The target is head completion nuclease, or possibly one domain of it: MKFKQGIYIPKNPEKYIHSYTKMNEHTEYPVYRSSWELSFFKFCDYSPSITKWSSEPVGIKYFNPVKKRQSTYYPDAMIIRNDITFLIEIKPKSQLPGSNSKSSYDKLSAAVNEAKYNAAKSYCEANNMQFIILSDSFFKS

The starting nanobody, numbered sequentially like the target, was: DVQLQESGGGLVQAGGSLRLSCAASGSSYYPFLAGWWRQAPGKEREFVARIILGEDTKLADSVKGRFTISIDSAENTLALQMNRLKPEDTAVYYCFADDSDEYWGQGTQVTVSS

Modelled complex:
Amino acid sequence: MKFKQGIYIPKNPEKYIHSYTKMNEHTEYPVYRSSWELSFFKFCDYSPSITKWSSEPVGIKYFNPVKKRQSTYYPDAMIIRNDITFLIEIKPKSQLPGSNSKSSYDKLSAAVNEAKYNAAKSYCEANNMQFIILSDSFFKS
Amino acid sequence: DVQLQESGGGLVQAGGSLRLSCAASGSSYYPFLAGWWRQAPGKEREFVARIILGEDTKLADSVKGRFTISIDSAENTLALQMNRLKPEDTAVYYCFADDSDEYWGQGTQVTVSS
């Protein structure tokens, strides 16, 4: 069953930073592509400890081991929380590197995600940021 | 890699208080999802409390009003303040964290005598 995409209109627009990536070129507001992304946008919008946030803030080049070519990864969000900048990925545990999933789809996704996340970690190190993956425990707790 | 180490357990009389701490090393910030679970002898591990981003808290019904969960960002520690302790609170308490990987402490024993 497909989840509907939508535009989230911030209630606290002064906290939201529009990013000029390809993913945002046709809207001034963040686009959510899953219920977990919508929940996270709401959390960013209302959380007192998050002073700034953006959606799909940057394109990070990585080598896709399934397609055998360079690809671009757009992390789901960036937040500034207590003066620390975090780059955020939202992903089911079954699709993460080291997953015990038996699904062929999940195994291929985990391989691509490992490449993405290694590139994202390097990007964060170079830019004094922290890379965080939020998964099942965060959204179902 | 984040490593979690619990402290503050011990023996206390019913009605007393204890404060558990869980230090997170290997990171300059405390993991985004953090919490406490406990396991009594012969029972399954059960949820006690969790905190999200240091601000969004949830506690098990059995400890609401008695326990408080918090993060001290300066000390990079998670705390569980346990007040009005009951013999039923006797258990090994485990620190738990999850943001990119799942982490567990080794546990600390809390014993509440009647």
């Amino acid at each position: 069953m497909k989840f509907k995409q939508g535009i989230y209109i911030p209630k606290n627009p002064e906290k939201y930073i529009h990013s000029y990536t390809k993913m945002n070129e046709h809207t001034e507001y963040p686009v959510y592509r899953s219920s977990w992304e919508l929940s996270f946008f709401k959390f960013c919008d209302y959380s007192p400890s998050i002073t700034k946030w953006s959606s799909e803030p940057v394109g990070i080049k990585y080598f896709n081991p399934v397609k055998k070519r360079q690809s671009t990864y757009y992390p789901d969000a960036m937040i500034i929380r207590n003066d620390i900048t975090f780059l955020i990925e939202i992903k089911p545990k079954s699709q993460l590197p080291g997953s015990n999933s038996k699904s062929s789809y999940d195994k291929l996704s985990a391989a691509v995600n490992e490449a993405k996340y290694n590139a994202a970690k390097s990007y964060c190190e170079a830019n004094n940021m922290q890379f965080i993956i939020l998964s099942d425990s965060f959204f179902k707790s | 890699d984040v490593q979690l180490q619990e402290s503050g357990g011990g023996l206390v009389q019913a009605g007393g208080s204890l404060r558990l701490s869980c230090a997170a090393s290997g990171s300059s910030y405390y993991p985004f999802l953090a919490g406490w679970w406990r396991q009594a002898p012969g029972k399954e591990r059960e949820f006690v409390a969790r905190i999200i981003l240091g601000e969004d808290t949830k506690l098990a019904d059995s400890v609401k009003g008695r326990f408080t969960i918090s993060i001290d960002s300066a000390e990079n520690t998670l705390a569980l303040q346990m007040n009005r302790l009951k013999p039923e609170d006797t258990a090994v308490y485990y620190c738990f964290a999850d943001d990119s990987d799942e982490y567990w402490g080794q546990g600390t024993q809390v014993t509440v005598s009647s």

Every structure and outcome described here was computed, and none was measured.

The first candidate was I52->V/S100->G. The binder's I52, in CDR2, had packed against target F43 and F138, while S100, in CDR3, had hydrogen-bonded to the backbone of target I133. Predicted affinity fell sharply. No reliable pose emerged, so the cause was uncertain, although both changes removed side-chain atoms from the interface.

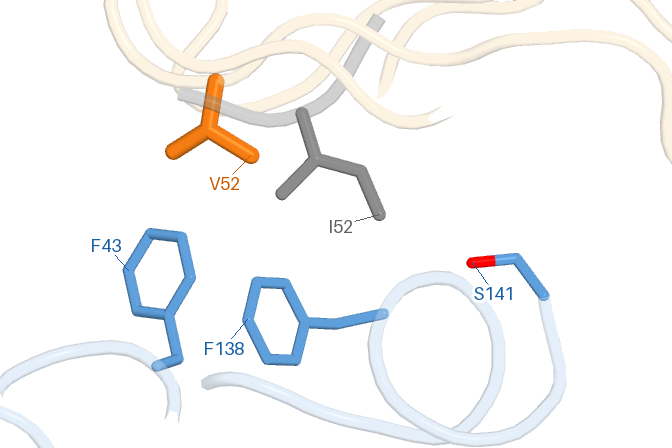
I52->V beside target F43, F138 and S141, with the old side chain gray, the new one orange and target residues blue. In every panel, a dashed line is a polar contact in that particular model; the discussion ignores those that don't recur across predictions.

L33->Y/S100->T altered the same serine and a CDR1 leucine that lay against target S137 and F138. This candidate was expected to be a much stronger binder and became the parent sequence. Y33 reached target S141 as well, and T100 kept the hydrogen bonds while adding packing on I133, although binder F32 lost target I132. Both larger side chains probably covered more surface, but their contributions could not be separated.

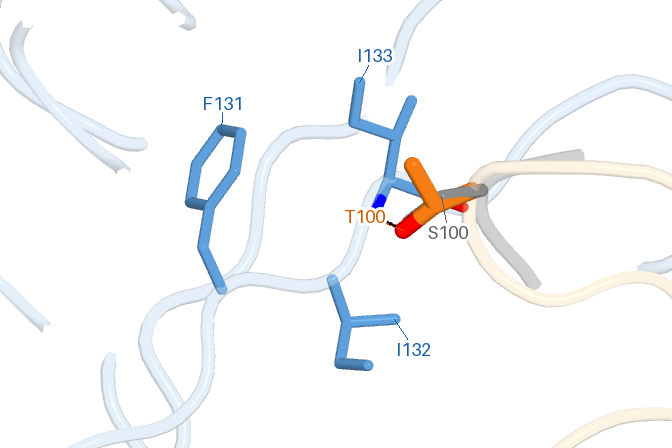
S100->T with target F131, I132 and I133.

F32->L/I52->V changed the CDR1 phenylalanine resting on target I79, F86 and L134, together with the isoleucine against F43 and F138. It came out far behind in the prediction. V52 kept both partners, whereas L32 touched only F86 and I132, and binder R50 lost a hydrogen bond to target S141. Smaller side chains may have filled this hydrophobic surface less completely.

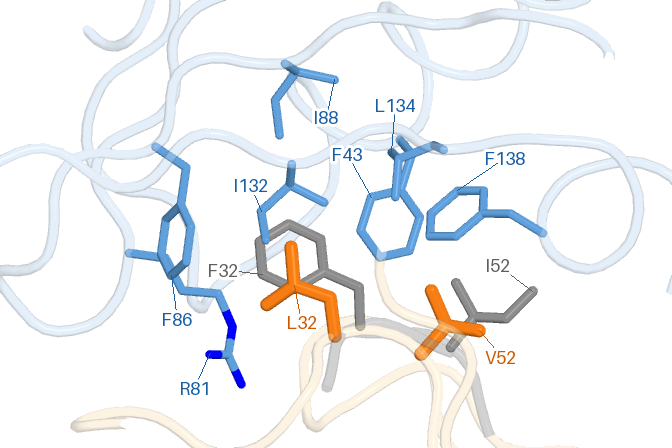
F32->L/I52->V among target F43, F86, I132, L134 and F138.

In I52->H/D99->L, that isoleucine was replaced along with a CDR3 aspartate that packed on target I132. A much weaker binder was predicted, and its position was uncertain. Polar histidine may have been poorly suited to the two target phenylalanines, though the leucine could also have been responsible.

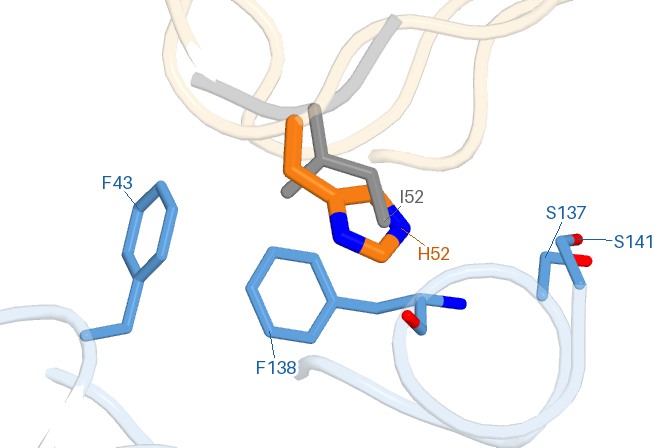
I52->H near target F43 and F138.

T100->G/E102->D involved the threonine bound to target I133 and a CDR3 glutamate that formed a salt bridge with target K93. Predicted affinity fell. D102 preserved the salt bridge, but G100 retained only the backbone-to-backbone hydrogen bond, which suggested that the missing threonine side chain was the cost.

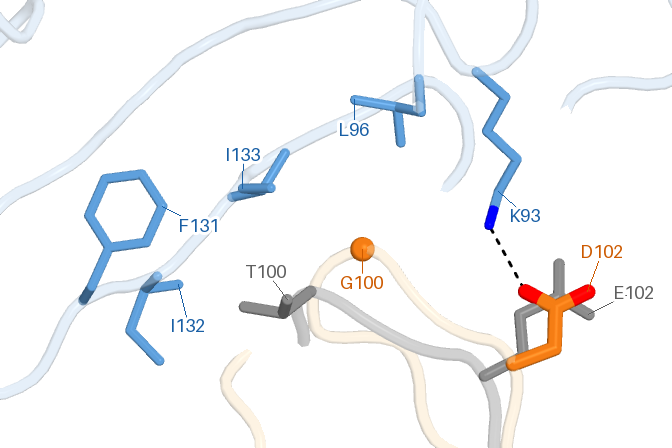
T100->G/E102->D with target K93 and I133.

D98->I/E102->D changed both CDR3 residues that paired with target K93; D98 had also packed on and hydrogen-bonded to target S137. The candidate came out ahead in the prediction and replaced the parent sequence, with Y33 and T100 retained. The pose shifted, both salt bridges disappeared, and I98 settled against target L134 and F138. In CDR1, Y29 lost its contacts, F32 gained target I88 and I132, and Y33 hydrogen-bonded to target S141. Burying hydrophobic surface plausibly outweighed the lost charge pairs, although neither change was tested alone.

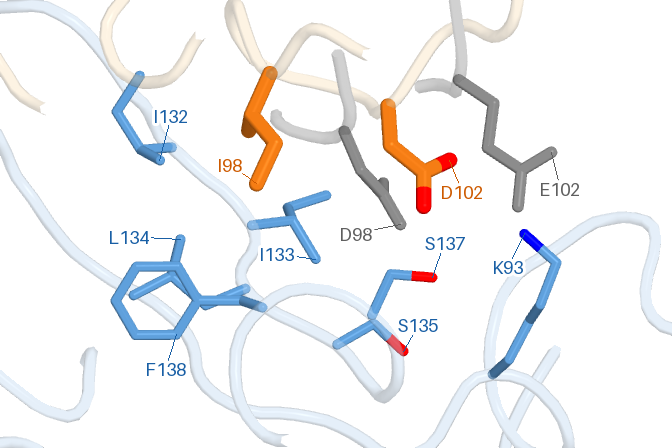
D98->I/E102->D with target K93, L134, S137 and F138.

Next came D56->P/T100->G. In the new pose, D56 of CDR2 had hydrogen-bonded to target S47 and S49, and T100 to the backbone of target F131 and I133. This was expected to be a weaker binder. P56 made no lasting contact, G100 kept only the I133 bond, and binder I52 and L53 lost target F138 and R81, respectively. Removing polar side chains at both sites probably loosened the fit, despite new contacts from binder F32 and E55.

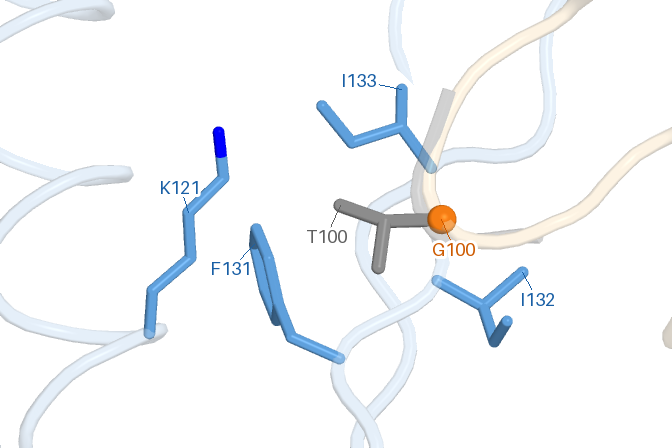
T100->G beside target F131 and I133.

P31->S/D99->P changed a CDR1 proline with no lasting target contact and an aspartate that only grazed target Q130 and I132. Predicted affinity dropped steeply, and no dependable pose was found. The contacts did not explain this; removing one proline and adding another may have disturbed the loop shapes.

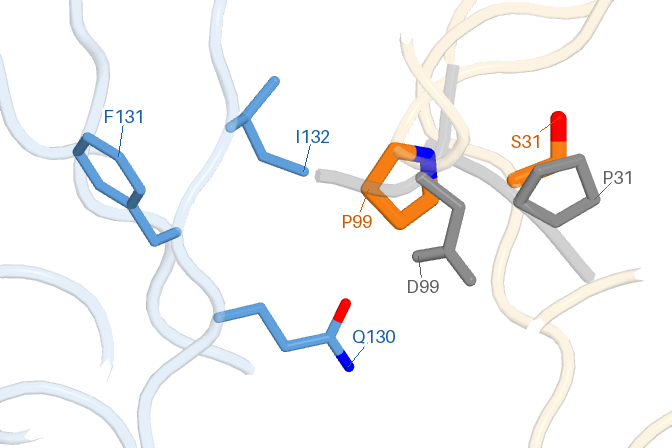
P31->S/D99->P near target Q130, F131 and I132.

L53->P/T100->G combined the glycine with a change to the CDR2 leucine, which had packed on target R81 and F86 and hydrogen-bonded to R81 through its backbone. The prediction placed it behind the parent sequence. P53 merely brushed the target, and G100 again lost F131. Binder F32 picked up contacts with R81, but E55 lost its salt bridge there. The rigid proline probably replaced leucine's packing poorly, although the glycine could have accounted for the decline.

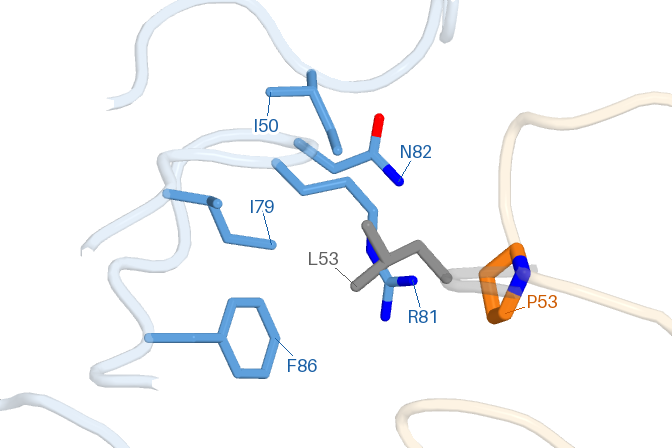
L53->P with target R81, N82 and F86.

D56->P/K58->Y replaced the aspartate bonded to target S47 and S49 and a CDR2 lysine that packed on target S141 and bonded to its backbone. A far weaker binder was expected, with no trustworthy pose. Giving up polar anchors at two separate sites was a plausible cause.

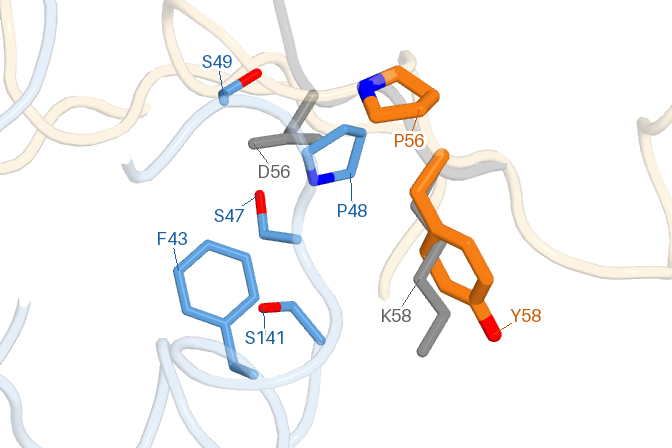
D56->P/K58->Y laid onto the parent sequence's pose, with target S47, S49 and S141.

Y33->F/D56->E lengthened that aspartate and removed the hydroxyl from a tyrosine that had packed on target F138 and S141 and hydrogen-bonded to the latter. Predicted affinity fell a long way. F33 touched only F138, and binder W37 lost target K140. E56 packed along target S47, P48 and S49 but bonded only to S47. Each conservative change thus cost a hydrogen bond, which may explain the decline.

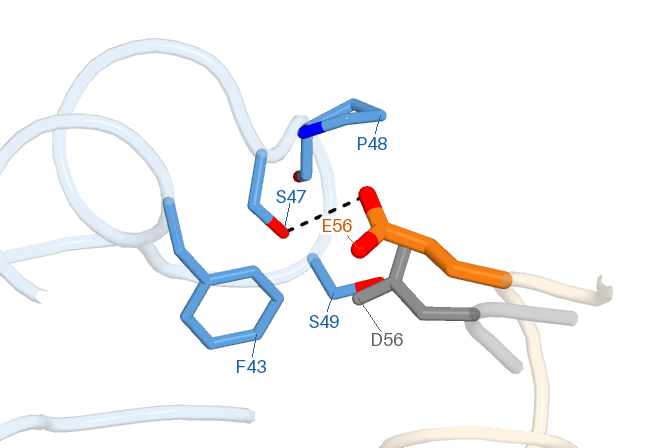
D56->E beside target S47, P48 and S49.

R50->F/D56->Y put aromatic rings in place of a CDR2 arginine, only lightly touching target F43 and S141, and the aspartate bonded to the two target serines. It finished far behind in the prediction and could not be placed reliably. Either ring may have been a poor fit where a charged side chain had been.

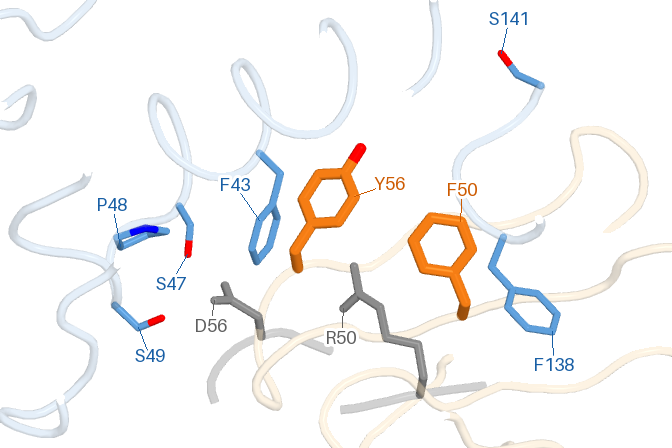
R50->F/D56->Y near target F43, S47, S49 and S141.

F32->H/Y33->D changed adjacent CDR1 aromatics. F32 had covered target I79, F86, I88, I132 and L134, and Y33 had contacted F138 and S141. The result was expected to bind much more weakly. No convincing pose remained, probably because polar and charged side chains were costly to bury against this hydrophobic patch.

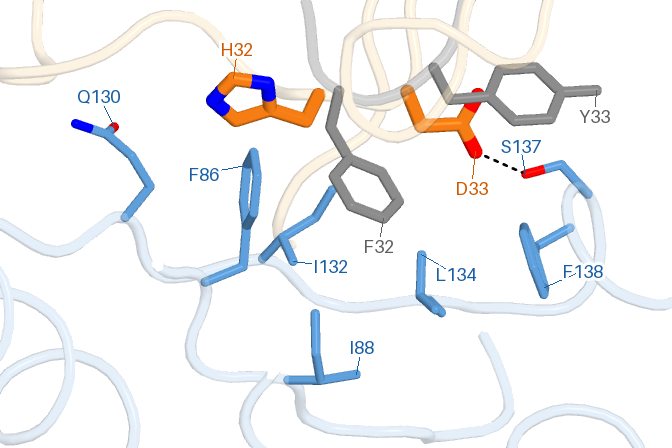
F32->H/Y33->D among target F86, I88, I132, L134 and F138.

With Y33->P/D56->E, the tyrosine on target F138 and S141 and the aspartate on target S47 and S49 were both replaced again. Predicted affinity was far lower, and the binding mode was unresolved. Proline offered neither an aromatic ring nor a hydroxyl and may have bent CDR1, while glutamate may have been too long.

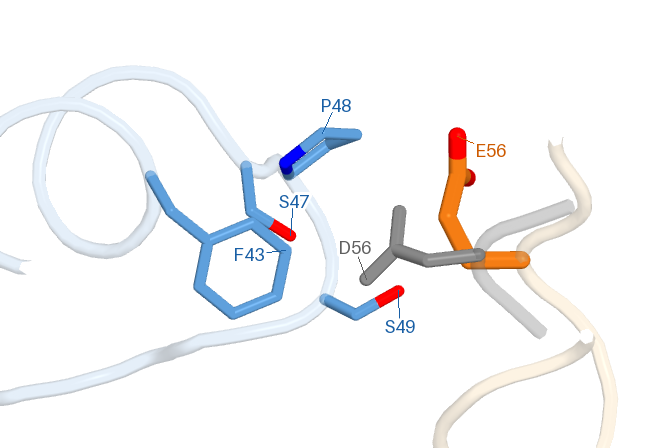
D56->E laid onto the parent sequence's pose, with target S47, P48 and S49.

F32->I/I52->P altered the phenylalanine on the target's hydrophobic strands and the isoleucine against target F43 and F138. This candidate trailed badly in the prediction and had no well-defined pose. Both replacements were nonpolar, suggesting that size and shape mattered as well as hydrophobicity.

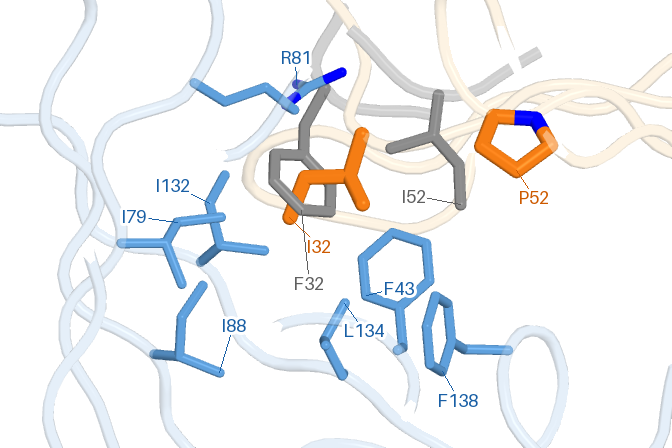
F32->I/I52->P with target F43, I79, I88, L134 and F138.

Y33->F/E55->T changed the tyrosine bonded to target S141 and a CDR2 glutamate that had hydrogen-bonded to target S49 and made packing contacts and a salt bridge with target R81. A much weaker binder was predicted. F33 again lost S141, the shorter T55 scarcely reached its partners, and binder F32 lost target I88. Two large declines with F33 pointed to the missing hydroxyl, though neither isolated it.

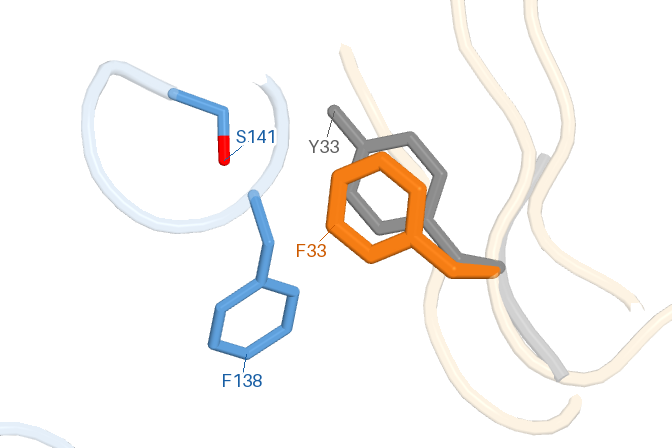
Y33->F with target F138 and S141.

E55->K/D101->E reversed the charge facing target R81 and lengthened a CDR3 aspartate that only skimmed target K121 and I133. Predicted affinity was essentially unchanged, and the parent sequence was kept. K55 packed on target S49, with its positive charge close to R81, while E101 remained peripheral. The salt bridge apparently contributed little, perhaps because water screened the charges.

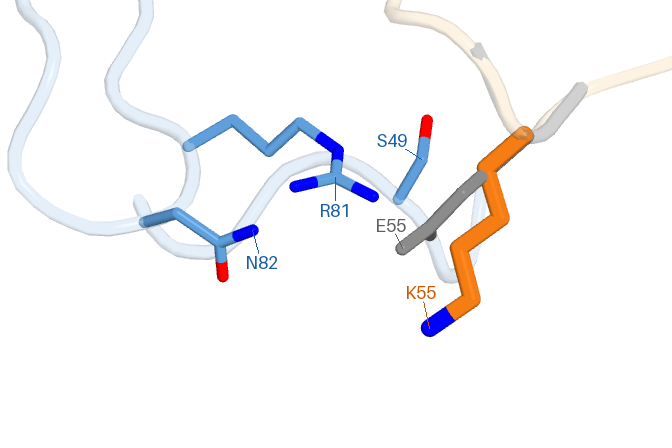
E55->K near target S49, R81 and N82.

The best design overall carried L33->Y/D98->I/S100->T/E102->D. It had a confidently modelled interface and was expected to bind far more strongly than the starting nanobody.

Its sequence was: DVQLQESGGGLVQAGGSLRLSCAASGSSYYPFYAGWWRQAPGKEREFVARIILGEDTKLADSVKGRFTISIDSAENTLALQMNRLKPEDTAVYYCFAIDTDDYWGQGTQVTVSS

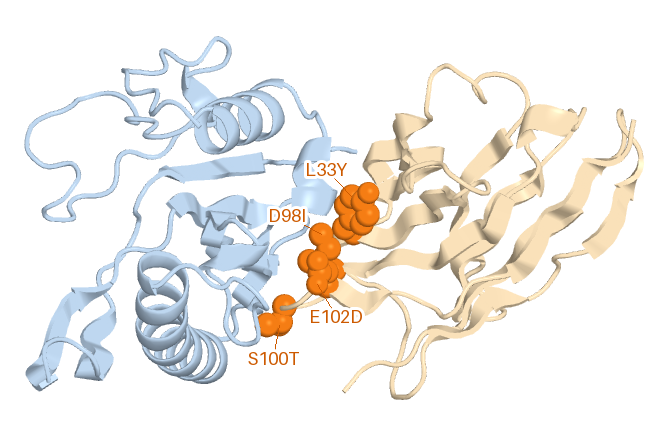
The final complex, with the target pale blue, the binder pale orange and side chains that differ from the start as orange spheres.

For this target, the predictions favored a well-filled hydrophobic centre. On the binder, this meant phenylalanine at 32 over the strands bearing target I79, F86, I88, I132 and L134, isoleucine at 52 against target F43 and F138, leucine at 53 on target R81 and F86, and isoleucine at 98 on target L134 and F138. Around this centre they favored precisely sized hydrogen-bonding side chains: tyrosine at 33 for target S141, aspartate at 56 for target S47 and S49, and threonine at 100 along the backbone of target F131 and I133. Binder K58 and the framework residues W37 and F47 added contacts at the target's C-terminus.

Salt bridges to target K93 and R81 appeared dispensable. The predictions argued against smaller or more polar residues at binder positions 32 and 52, loss of the hydroxyl at 33, replacement of D56, glycine at 100, and new prolines in the binding loops. Because every candidate carried two changes, these preferences remained inferences rather than isolated effects.